Minibinder substitutions against a Bartonella DUF1045 protein

The target is a DUF1045 domain-containing protein from unclassified Bartonella, possibly one domain of it.

Target sequence: MRAAIYFTPDKNHPITTKATSWLGRDAFNSANTISSPNNKDLTLIKSPARYGFHATIKAPFELDVSYGIDDVAKALMDFCAINKSFKLPNIKIGKLGSFFALVPEFCPDELSNLEARTVKQFEIYRAPLSDEDIKRRNPQSLSDRQKDNLTAYGYPYIFEDFRFHMTLTGPVEHQIQDEVEEQLNTYFYEFLGKDLDFDGLALFIEREHKGSFYCHSYFKLAKT

Starting binder: MDEAEREYLIDQLRELAEELADLMADGGFEEAEDVWERMKELAREYFGDDDEAVWEFLRAFMQ

Here is the predicted structure of the unmutated complex.
């Protein structure tokens, strides 16, 4: 079983409803498959659907044997109670190589600071990576900073290398990327060019190896 | 392609698809692009320039 700390909007937020329908999966409610409006184009969307609509704040990790998931949930509740909410500025559709995500226009300092505090505060709950897991991350291709991050925190894309995004697609073939981008802009148009409240953190769990992630618990941040 | 070659290809693609999903979620965007290109290269070794066959085959491994 792995745990992760994600940002996701509240389960009843209109953007969560739209994104859940787009991905065809609801991480808050494991019971039902949801029909996506773009089913014929969705084969590569199943990969991001496995995680649910989310942004990674602390990447999935195995729990240290000293702790259970309820220990992490309590710690996250206490953590959220003393960390202030903020806004993600001017949400847009971003093309990240071959795939698309919702991204803010820029990463505010509050976001960078919260990510750093989250990664550091929850490190105690992480079991060490196996030698196989380290090898799979291909350390030879990483920068010195990314290698240090991998050694210290179990994955390389943190702190200065952190890139906030809420994944919406798998890889999209180059010839249709403009069409897919237009579809996404139309589908999410009511949220684009507007701020999105970063007002909570969620504990997600993967119960089975390479299974789906589910929202275990959701905690609101303190109001500004 | 014989059965052993097909099973080897499927095993390689399964591992690459898992790596790709993790990289996309974790923010390894350049690395994710490289993995996707490698998956396409592996499929082309067996299907050649039949882009539709390559696409249909790769679709089975995306989760």
């Amino acid at each position: 079983m792995r745990a992760a700390i994600y940002f996701t909007p509240d389960k009843n937020h209109p953007i969560t409803t739209k994104a859940t329908s787009w991905l065809g999966r609801d991480a808050f409610n494991s019971a039902n498959t949801i029909s996506s409006p773009n089913n014929k184009d969705l084969t590569l969307i199943k990969s991001p659907a496995r995680y649910g609509f989310h942004a990674t704040i602390k990447a999935p990790f195995e729990l240290d044997v000293s702790y259970g998931i309820d220990d992490v949930a309590k710690a996250l509740m206490d953590f959220c109670a003393i960390n202030k909410s903020f806004k993600l500025p001017n949400i847009k559709i971003g093309k990240l190589g071959s795939f698309f995500a919702l991204v803010p226009e820029f990463c505010p300092d509050e976001l960078s600071n919260l990510e750093a505090r989250t990664v550091k505060q929850f490190e105690i709950y992480r079991a060490p990576l196996s030698d196989e897991d380290i090898k799979r991350r291909n350390p030879q291709s990483l920068s010195d900073r990314q290698k240090d991050n991998l050694t210290a925190y179990g994955y390389p894309y943190i702190f200065e290398d952190f890139r906030f995004h809420m994944t919406l697609t798998g890889p999209v073939e180059h010839q249709i990327q403009d069409e897919v981008e237009e579809q996404l802009n139309t589908y999410f148009y009511e949220f684009l060019g507007k701020d999105l409240d970063f007002d909570g953190l969620a504990l997600f769990i993967e119960r089975e190896h390479k299974g789906s992630f589910y929202c275990h618990s959701y905690f609101k941040l303190a109001k500004t | 392609m014989d059965e052993a070659e097909r099973e080897y290809l499927i095993d390689q693609l399964r591992e690459l698809a898992e790596e790709l999903a993790d990289l996309m979620a974790d923010g390894g965007f350049e690395e994710a692009e490289d993995v996707w290109e490698r998956m396409k290269e592996l499929a082309r070794e067996y299907f050649g320039d039949d882009d539709e066959a390559v696409w249909e085959f790769l679709r089975a491994f995306m989760q």

All structures and binding outcomes here are computed predictions, and none comes from an experiment.

Variant 1 makes G28A and R59V. Binder Gly28, in the loop after helix 1, grazes target Tyr157 and Arg163, while Arg59 in helix 3 has no lasting partner. The calculation strongly disfavors the pair, and no reliable binding pose emerges. The loop may need glycine's flexibility, or the β-branched valine may unsettle the helix.

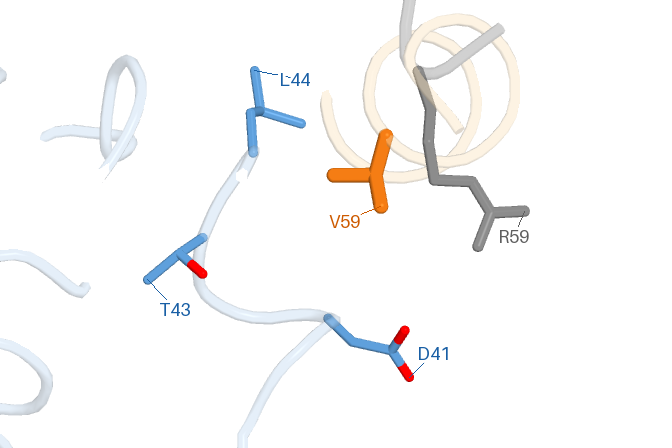
R59V near target Asp41, Thr43 and Leu44, with the old side chain gray, the new one orange and target residues blue. In every panel, a dashed line is a polar contact in that particular model; some don't hold up in repeat predictions, and the text doesn't count them.

Variant 2 combines A21S, M24E, E31Q and Q63A. In helix 1, binder Ala21 brushes target Ser47 and Tyr51, and Met24 lies against Phe99, Gly170 and Pro171, its backbone bonded to His165. Binder Glu31 in helix 2 rests on target Tyr157, and terminal Gln63 skims Lys46. The calculation is essentially indifferent, so the parent sequence stays. Binder Ser21 and Glu24 hydrogen-bond to target Arg50 and Ser47 respectively, perhaps offsetting the lost methionine packing.

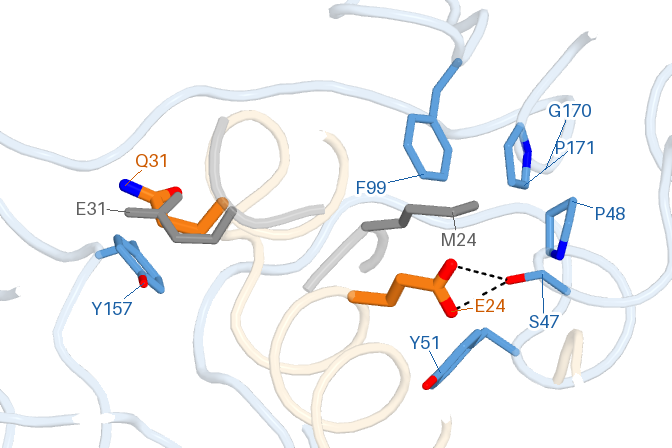
M24E and E31Q with target Ser47, Phe99, Tyr157 and Pro171.

Variant 3 introduces A25S and G27W. Binder Ala25, at the end of helix 1, contacts target Tyr51 and bonds through its backbone to Thr56. The backbone of binder Gly27, in the loop, bonds to target Arg163. This variant is heavily disfavored and cannot be placed with confidence. A bulky indole in a short turn is the likelier cause, though the serine is not tested separately.

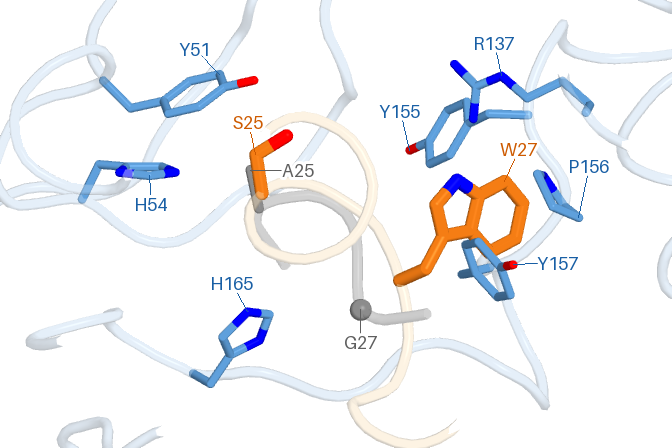
G27W and A25S overlaid on the parent's pose, near target Tyr51, Tyr155 and Tyr157.

Variant 4 makes E18D and L23I in helix 1, where binder Glu18 leans on target Lys210 and Leu23 on Tyr157. The calculation disfavors it. Binder Asp18 hardly reaches the lysine, and Ile23 keeps no regular contact. Shortening one side chain and moving the other's branch toward the backbone probably costs needed reach.

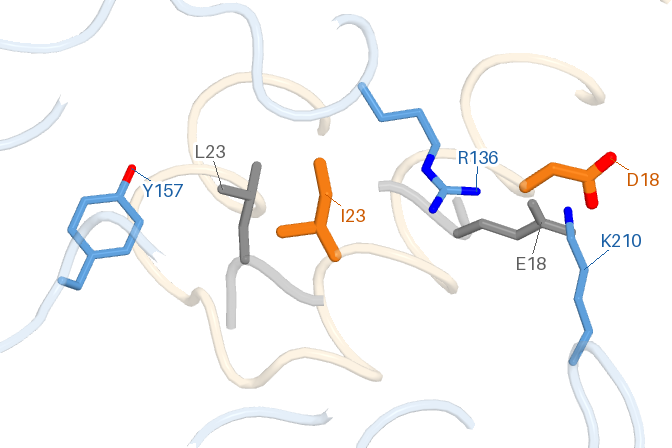
E18D and L23I with target Arg136, Tyr157 and Lys210.

Variant 5 pairs L20W with F29L. Binder Leu20 in helix 1 touches target Pro171, and Phe29 in helix 2 sits among target Leu96, Phe99, Arg163 and His165. The result is strongly disfavored, with no dependable pose. Tryptophan may crowd the proline, or leucine may underfill the aromatic site in this sequence.

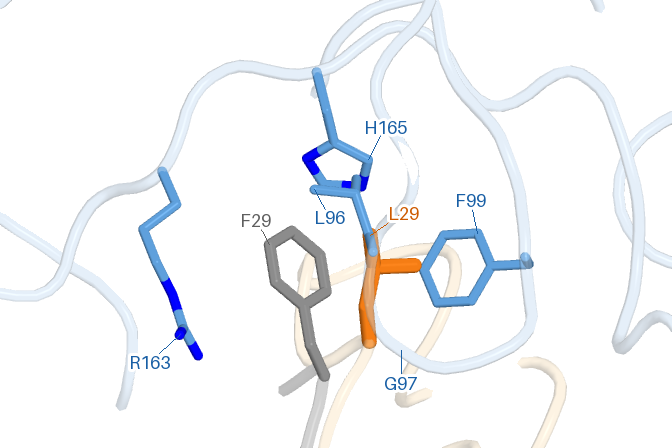
F29L overlaid on the parent's pose, among target Leu96, Phe99, Arg163 and His165.

Variant 6 carries D22L, G27N, E33D and R59A. Binder Asp22 in helix 1 hydrogen-bonds to target Tyr51, the Gly27 backbone to Arg163, and Glu33 in helix 2 to Ser98; binder Arg59 has no fixed partner. The calculation disfavors the set by a wide margin and finds no convincing pose. Disturbing several polar contacts together could explain this, as could replacing the loop glycine.

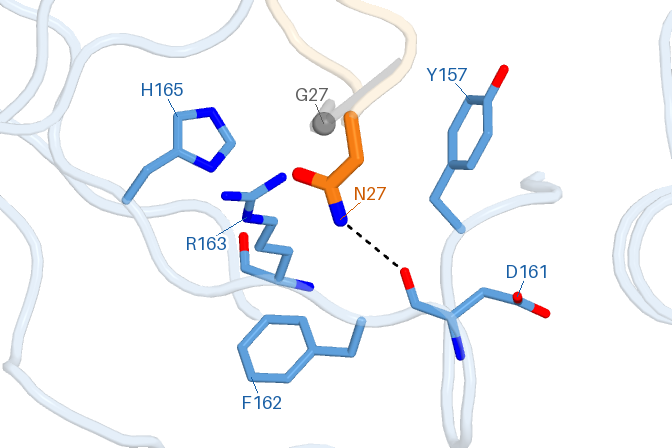
G27N beside target Tyr157, Arg163 and His165.

Variant 7 makes D26H and M62F. Binder Asp26, closing helix 1, forms a salt bridge with target Arg137, and Met62 in helix 3 touches target Leu44. The calculation favors this variant, which becomes the parent sequence. Binder His26 hydrogen-bonds to target Tyr6 and the ring nestles among Tyr51, Thr56, Ala59, Pro60 and Tyr155, with a backbone bond to Tyr155 as well. Binder Phe62 meets target Thr43 and Pro171. A polar ring plausibly suits the tyrosine-lined pocket better than a carboxylate, but either substitution may contribute.

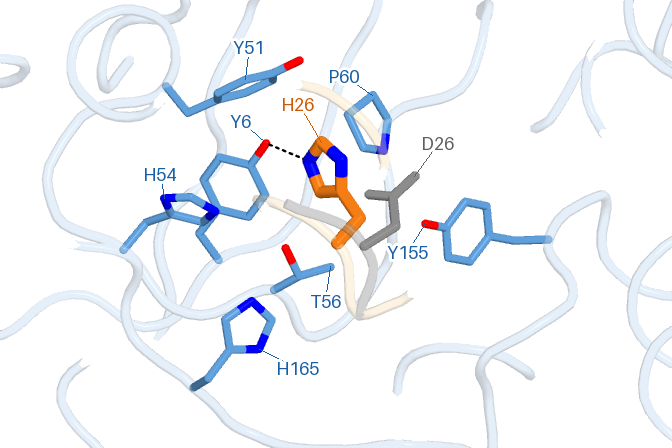
D26H among target Tyr6, Tyr51, Thr56, Pro60 and Tyr155.

Variant 8 introduces L20Y and A25N. Binder Leu20 rests on target Pro171, while Ala25 touches Tyr51 and makes backbone bonds to His54 and Thr56. The pair is neither favored nor disfavored, and is set aside. Binder Tyr20 adds a hydrogen bond to target Ser98, and Asn25 adds one to Thr167. Binder Met24 meanwhile loses its hold on target Thr167 and Pro171, which may cancel the gains.

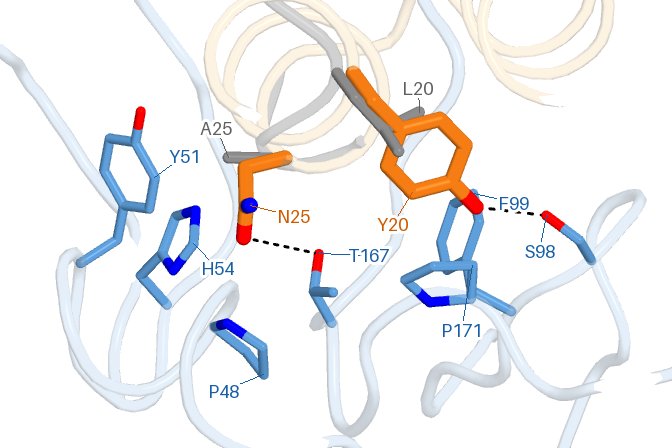
A25N and L20Y with target Tyr51, His54, Ser98, Thr167 and Pro171.

Variant 9 makes A21M and A25L. Binder Ala21 only grazes target Ser47 and Tyr51, and Ala25 contacts Tyr51, His54 and Thr56. The substitutions are disfavored. Binder Met21 reaches target Ser47 and Pro48, and Leu25 reaches Thr167, but Leu25 lacks the backbone bond to His54 and binder His26 no longer packs against target Tyr6. The added hydrophobic bulk may shift the helix tip in its pocket.

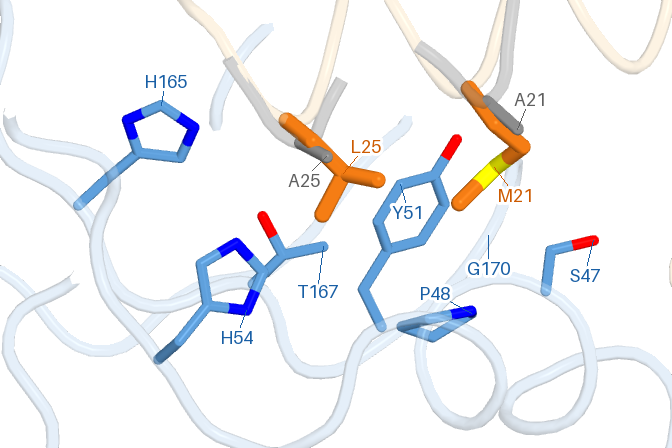
A25L and A21M with target Ser47, Pro48, Tyr51, His54 and Thr167.

Variant 10 combines L20Y, A25N, F29L and E31Q. Binder Leu20 and Ala25 sit as before, Phe29 occupies the site by target Leu96 and Phe99, and Glu31 hydrogen-bonds to target Tyr157. The combination is favored and becomes the parent sequence. Binder Tyr20 bonds to target Ser98 and Asn25 to Ser47, Leu29 keeps the phenylalanine's neighbors, and Gln31 lies on Tyr157. Binder Trp55 in helix 3 gains target Pro171 and Val172. Comparison with variant 8 points to F29L, E31Q or both, perhaps through a slight reseating of the helices. Leucine's acceptance here also casts suspicion on Trp20 in variant 5.

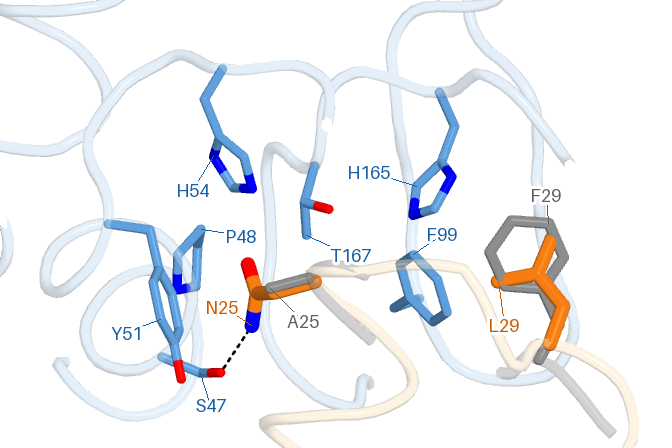
A25N and F29L with target Ser47, Tyr51, His54, Phe99 and His165.

Variant 11 makes Y20K and N25D. Binder Tyr20 contacts target Ser98 and Pro171, and Asn25 bonds to Ser47 while fitting against Tyr51, His54 and Thr167. The calculation sharply disfavors the change. Binder Lys20 keeps the same partners and Asp25 shifts its side-chain bond to target Thr167, so the contacts explain little. Partly burying new charges may be the cost.

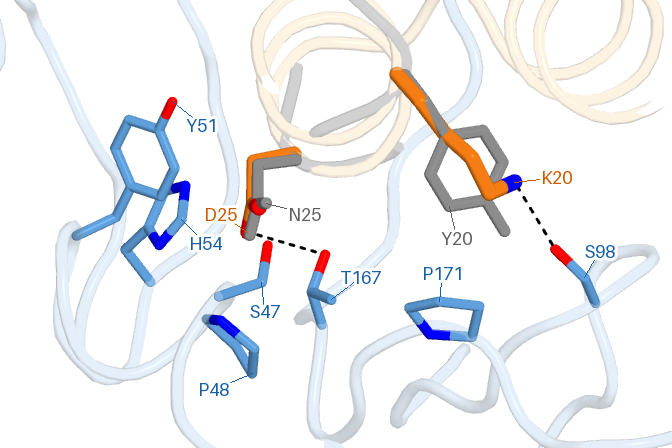
N25D and Y20K with target Ser47, His54, Ser98, Thr167 and Pro171.

Variant 12 carries E18A, Q31S, R59Q and F62L. In this parent, binder Glu18 and Arg59 form salt bridges with target Lys210 and Asp41 respectively, Gln31 rests on Tyr157, and Phe62 on Pro171. These substitutions are strongly disfavored. Binder Ala18 loses contact, Ser31 and Gln59 hydrogen-bond to target Tyr157 and Thr43, and Leu62 stays on the proline. The lost charge pairs and smaller packing surfaces probably outweigh the new bonds.

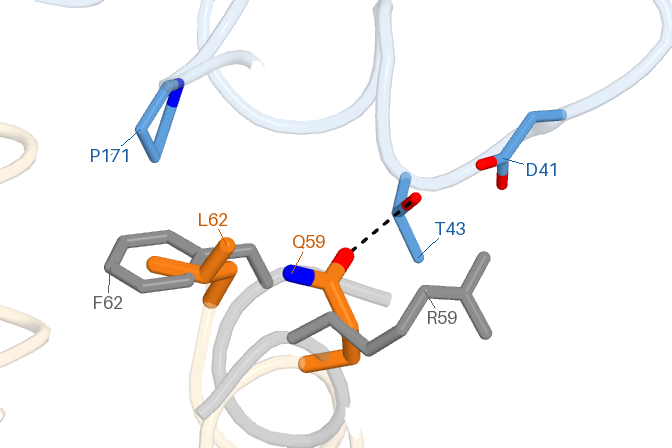
F62L and R59Q with target Asp41, Thr43 and Pro171.

Variant 13 makes F62Y and Q63E at the binder's C-terminus, where Phe62 lies on target Pro171 and Gln63 hydrogen-bonds to Thr43. The calculation comes out heavily against them. Binder Tyr62 touches target Thr43 and Pro171, and the Glu63 backbone bonds to Lys46, but binder Trp55 loses target Thr43 and Pro171. The added hydroxyl may displace helix 3, although these modest shifts hardly account for so large a drop.

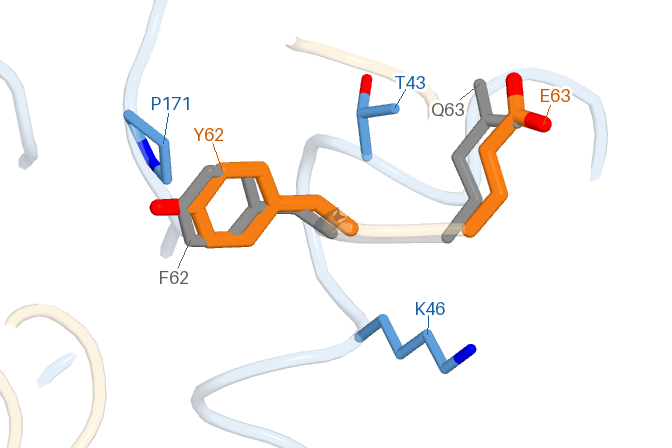
F62Y and Q63E with target Thr43, Lys46 and Pro171.

Variant 14 combines M24T, G28I, L29H and W55K. Binder Met24 contacts target Phe99 and Gly170, Gly28 skims Tyr155 and Tyr157, Leu29 sits by Leu96 and Phe99, and Trp55 covers Thr43 and Pro171 through Glu173. The variant is strongly disfavored and has no trustworthy pose. Stripping hydrophobic packing while stiffening the loop offers several possible causes, none separable.

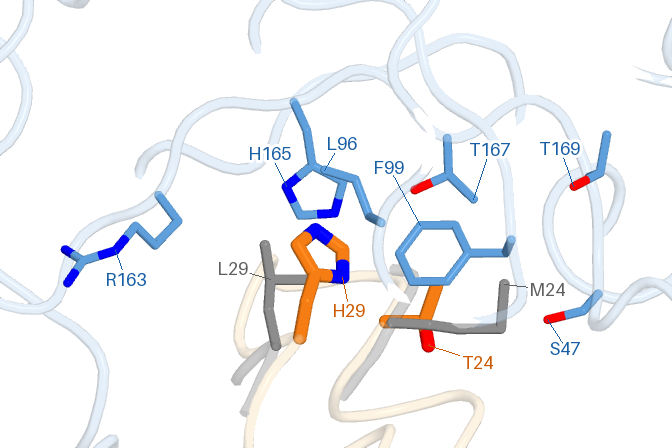
M24T and L29H overlaid on the parent's pose, near target Leu96, Phe99, His165 and Thr167.

Variant 15 makes M24E and Q63E. Binder Met24 lies against target Phe99 and Gly170, with backbone bonds to His165 and Thr167, and Gln63 bonds to target Thr43. The calculation favors the pair, giving a new parent sequence. Binder Glu24 hydrogen-bonds to target Ser47 while packing against Phe99 and Thr167, Asn25 gains a bond to Thr167, and Glu63 stays on Thr43. Glutamate seems to offer both a packing stem and a polar tip. M24E was part of the neutral variant 2, so any benefit may depend on context, and the acceptance of Q63E makes F62Y the likelier problem in variant 13.

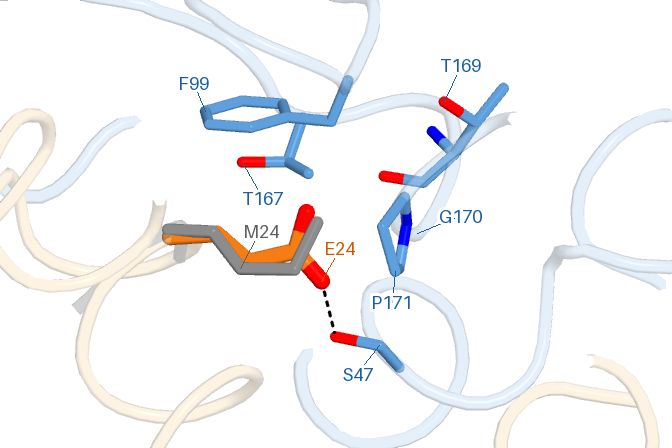
M24E with target Ser47, Phe99, Thr167 and Gly170.

Variant 16 introduces A21S and W55R. Binder Ala21 touches target Ser47, and Trp55 spans Leu44, Val172, Glu173 and Ile176. The calculation shows no real preference, and the parent sequence is kept. Binder Ser21 hydrogen-bonds to target Ser47, while Arg55 lies along Glu173 and bonds to Gln175. These polar contacts may compensate for the lost indole packing.

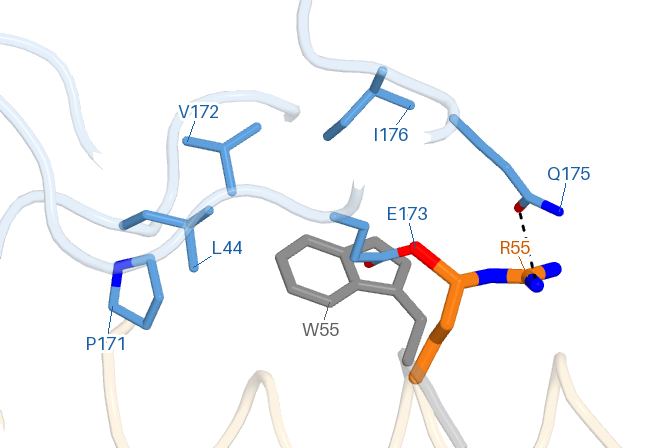
W55R with target Leu44, Val172, Glu173, Gln175 and Ile176.

Variant 17 carries L29W, E30R, F62L and E63R. In helix 2, binder Leu29 contacts target Leu96, Phe99 and Arg163, and Glu30 forms a salt bridge with that arginine. Binder Phe62 touches target Pro171 and bonds by its backbone to Lys46, and Glu63 rests on Thr43. The set is strongly disfavored. Binder Trp29 adds target Gly97, but Arg30 finds no partner, Leu62 loses the backbone bond, and Arg63 only brushes Lys46. Charge reversal near target Arg163 and Lys46 is a plausible cause, as is crowding by the tryptophan.

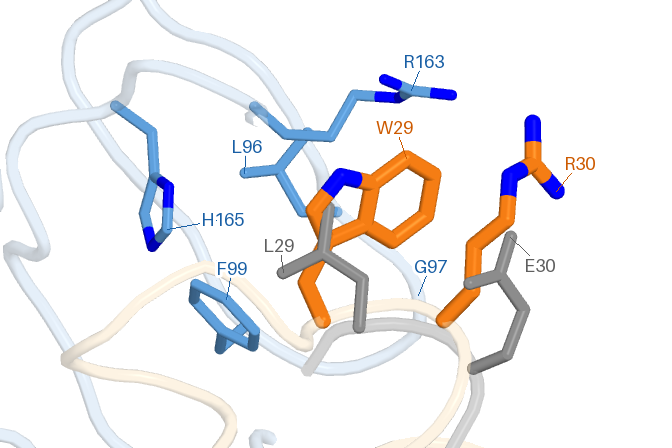
L29W and E30R with target Leu96, Gly97, Phe99, Arg163 and His165.

The best design is variant 15, carrying L20Y, M24E, A25N, D26H, F29L, E31Q, M62F and Q63E. The calculation strongly favors it over the starting binder and models its interface confidently.

Final binder: MDEAEREYLIDQLRELAEEYADLENHGGLEQAEDVWERMKELAREYFGDDDEAVWEFLRAFFE

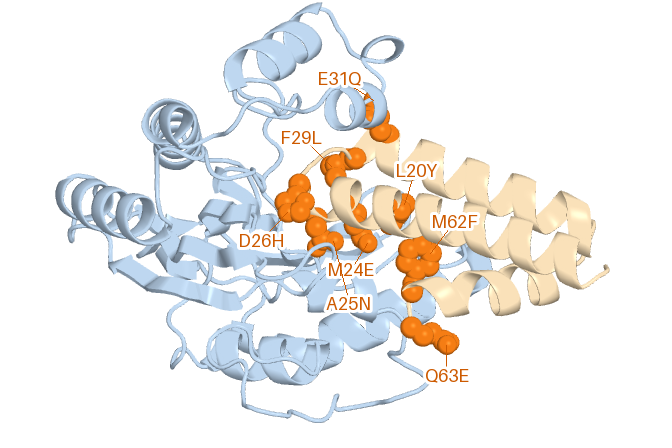
The final complex, with the target pale blue, the binder pale orange and side chains that differ from the start as orange spheres.

The predictions favor an interface centered on the end of binder helix 1. Binder His26 fills the pocket formed by target Tyr6, Tyr51, Thr56, Pro60 and Tyr155. Beside it, binder Glu24 and Asn25 combine packing with hydrogen bonds to target Ser47 and Thr167, while their backbones hold His54, Thr56 and His165. A moderate hydrophobe at binder position 29 suits target Leu96 and Phe99, and binder Tyr20, Trp36 and Phe62 surround target Pro171.

At the edges, the favored design keeps acids at binder positions 18, 22 and 30, facing target Lys210, Arg137 and Arg163. Binder Leu23 and Gln31 meet target Tyr157, and Glu33 bonds to Ser98. Binder positions 21 and 55 appear more tolerant, accepting serine and arginine together.

The predictions argue against replacing binder Gly27, Gly28 or Arg59, shortening Glu18, placing leucine or aspartate at 25, putting tryptophan at 20 or 29, exchanging Phe62 for leucine or tyrosine, and setting positive charge opposite target Arg163. Each of these was tried alongside other substitutions, so the individual preferences remain inferences.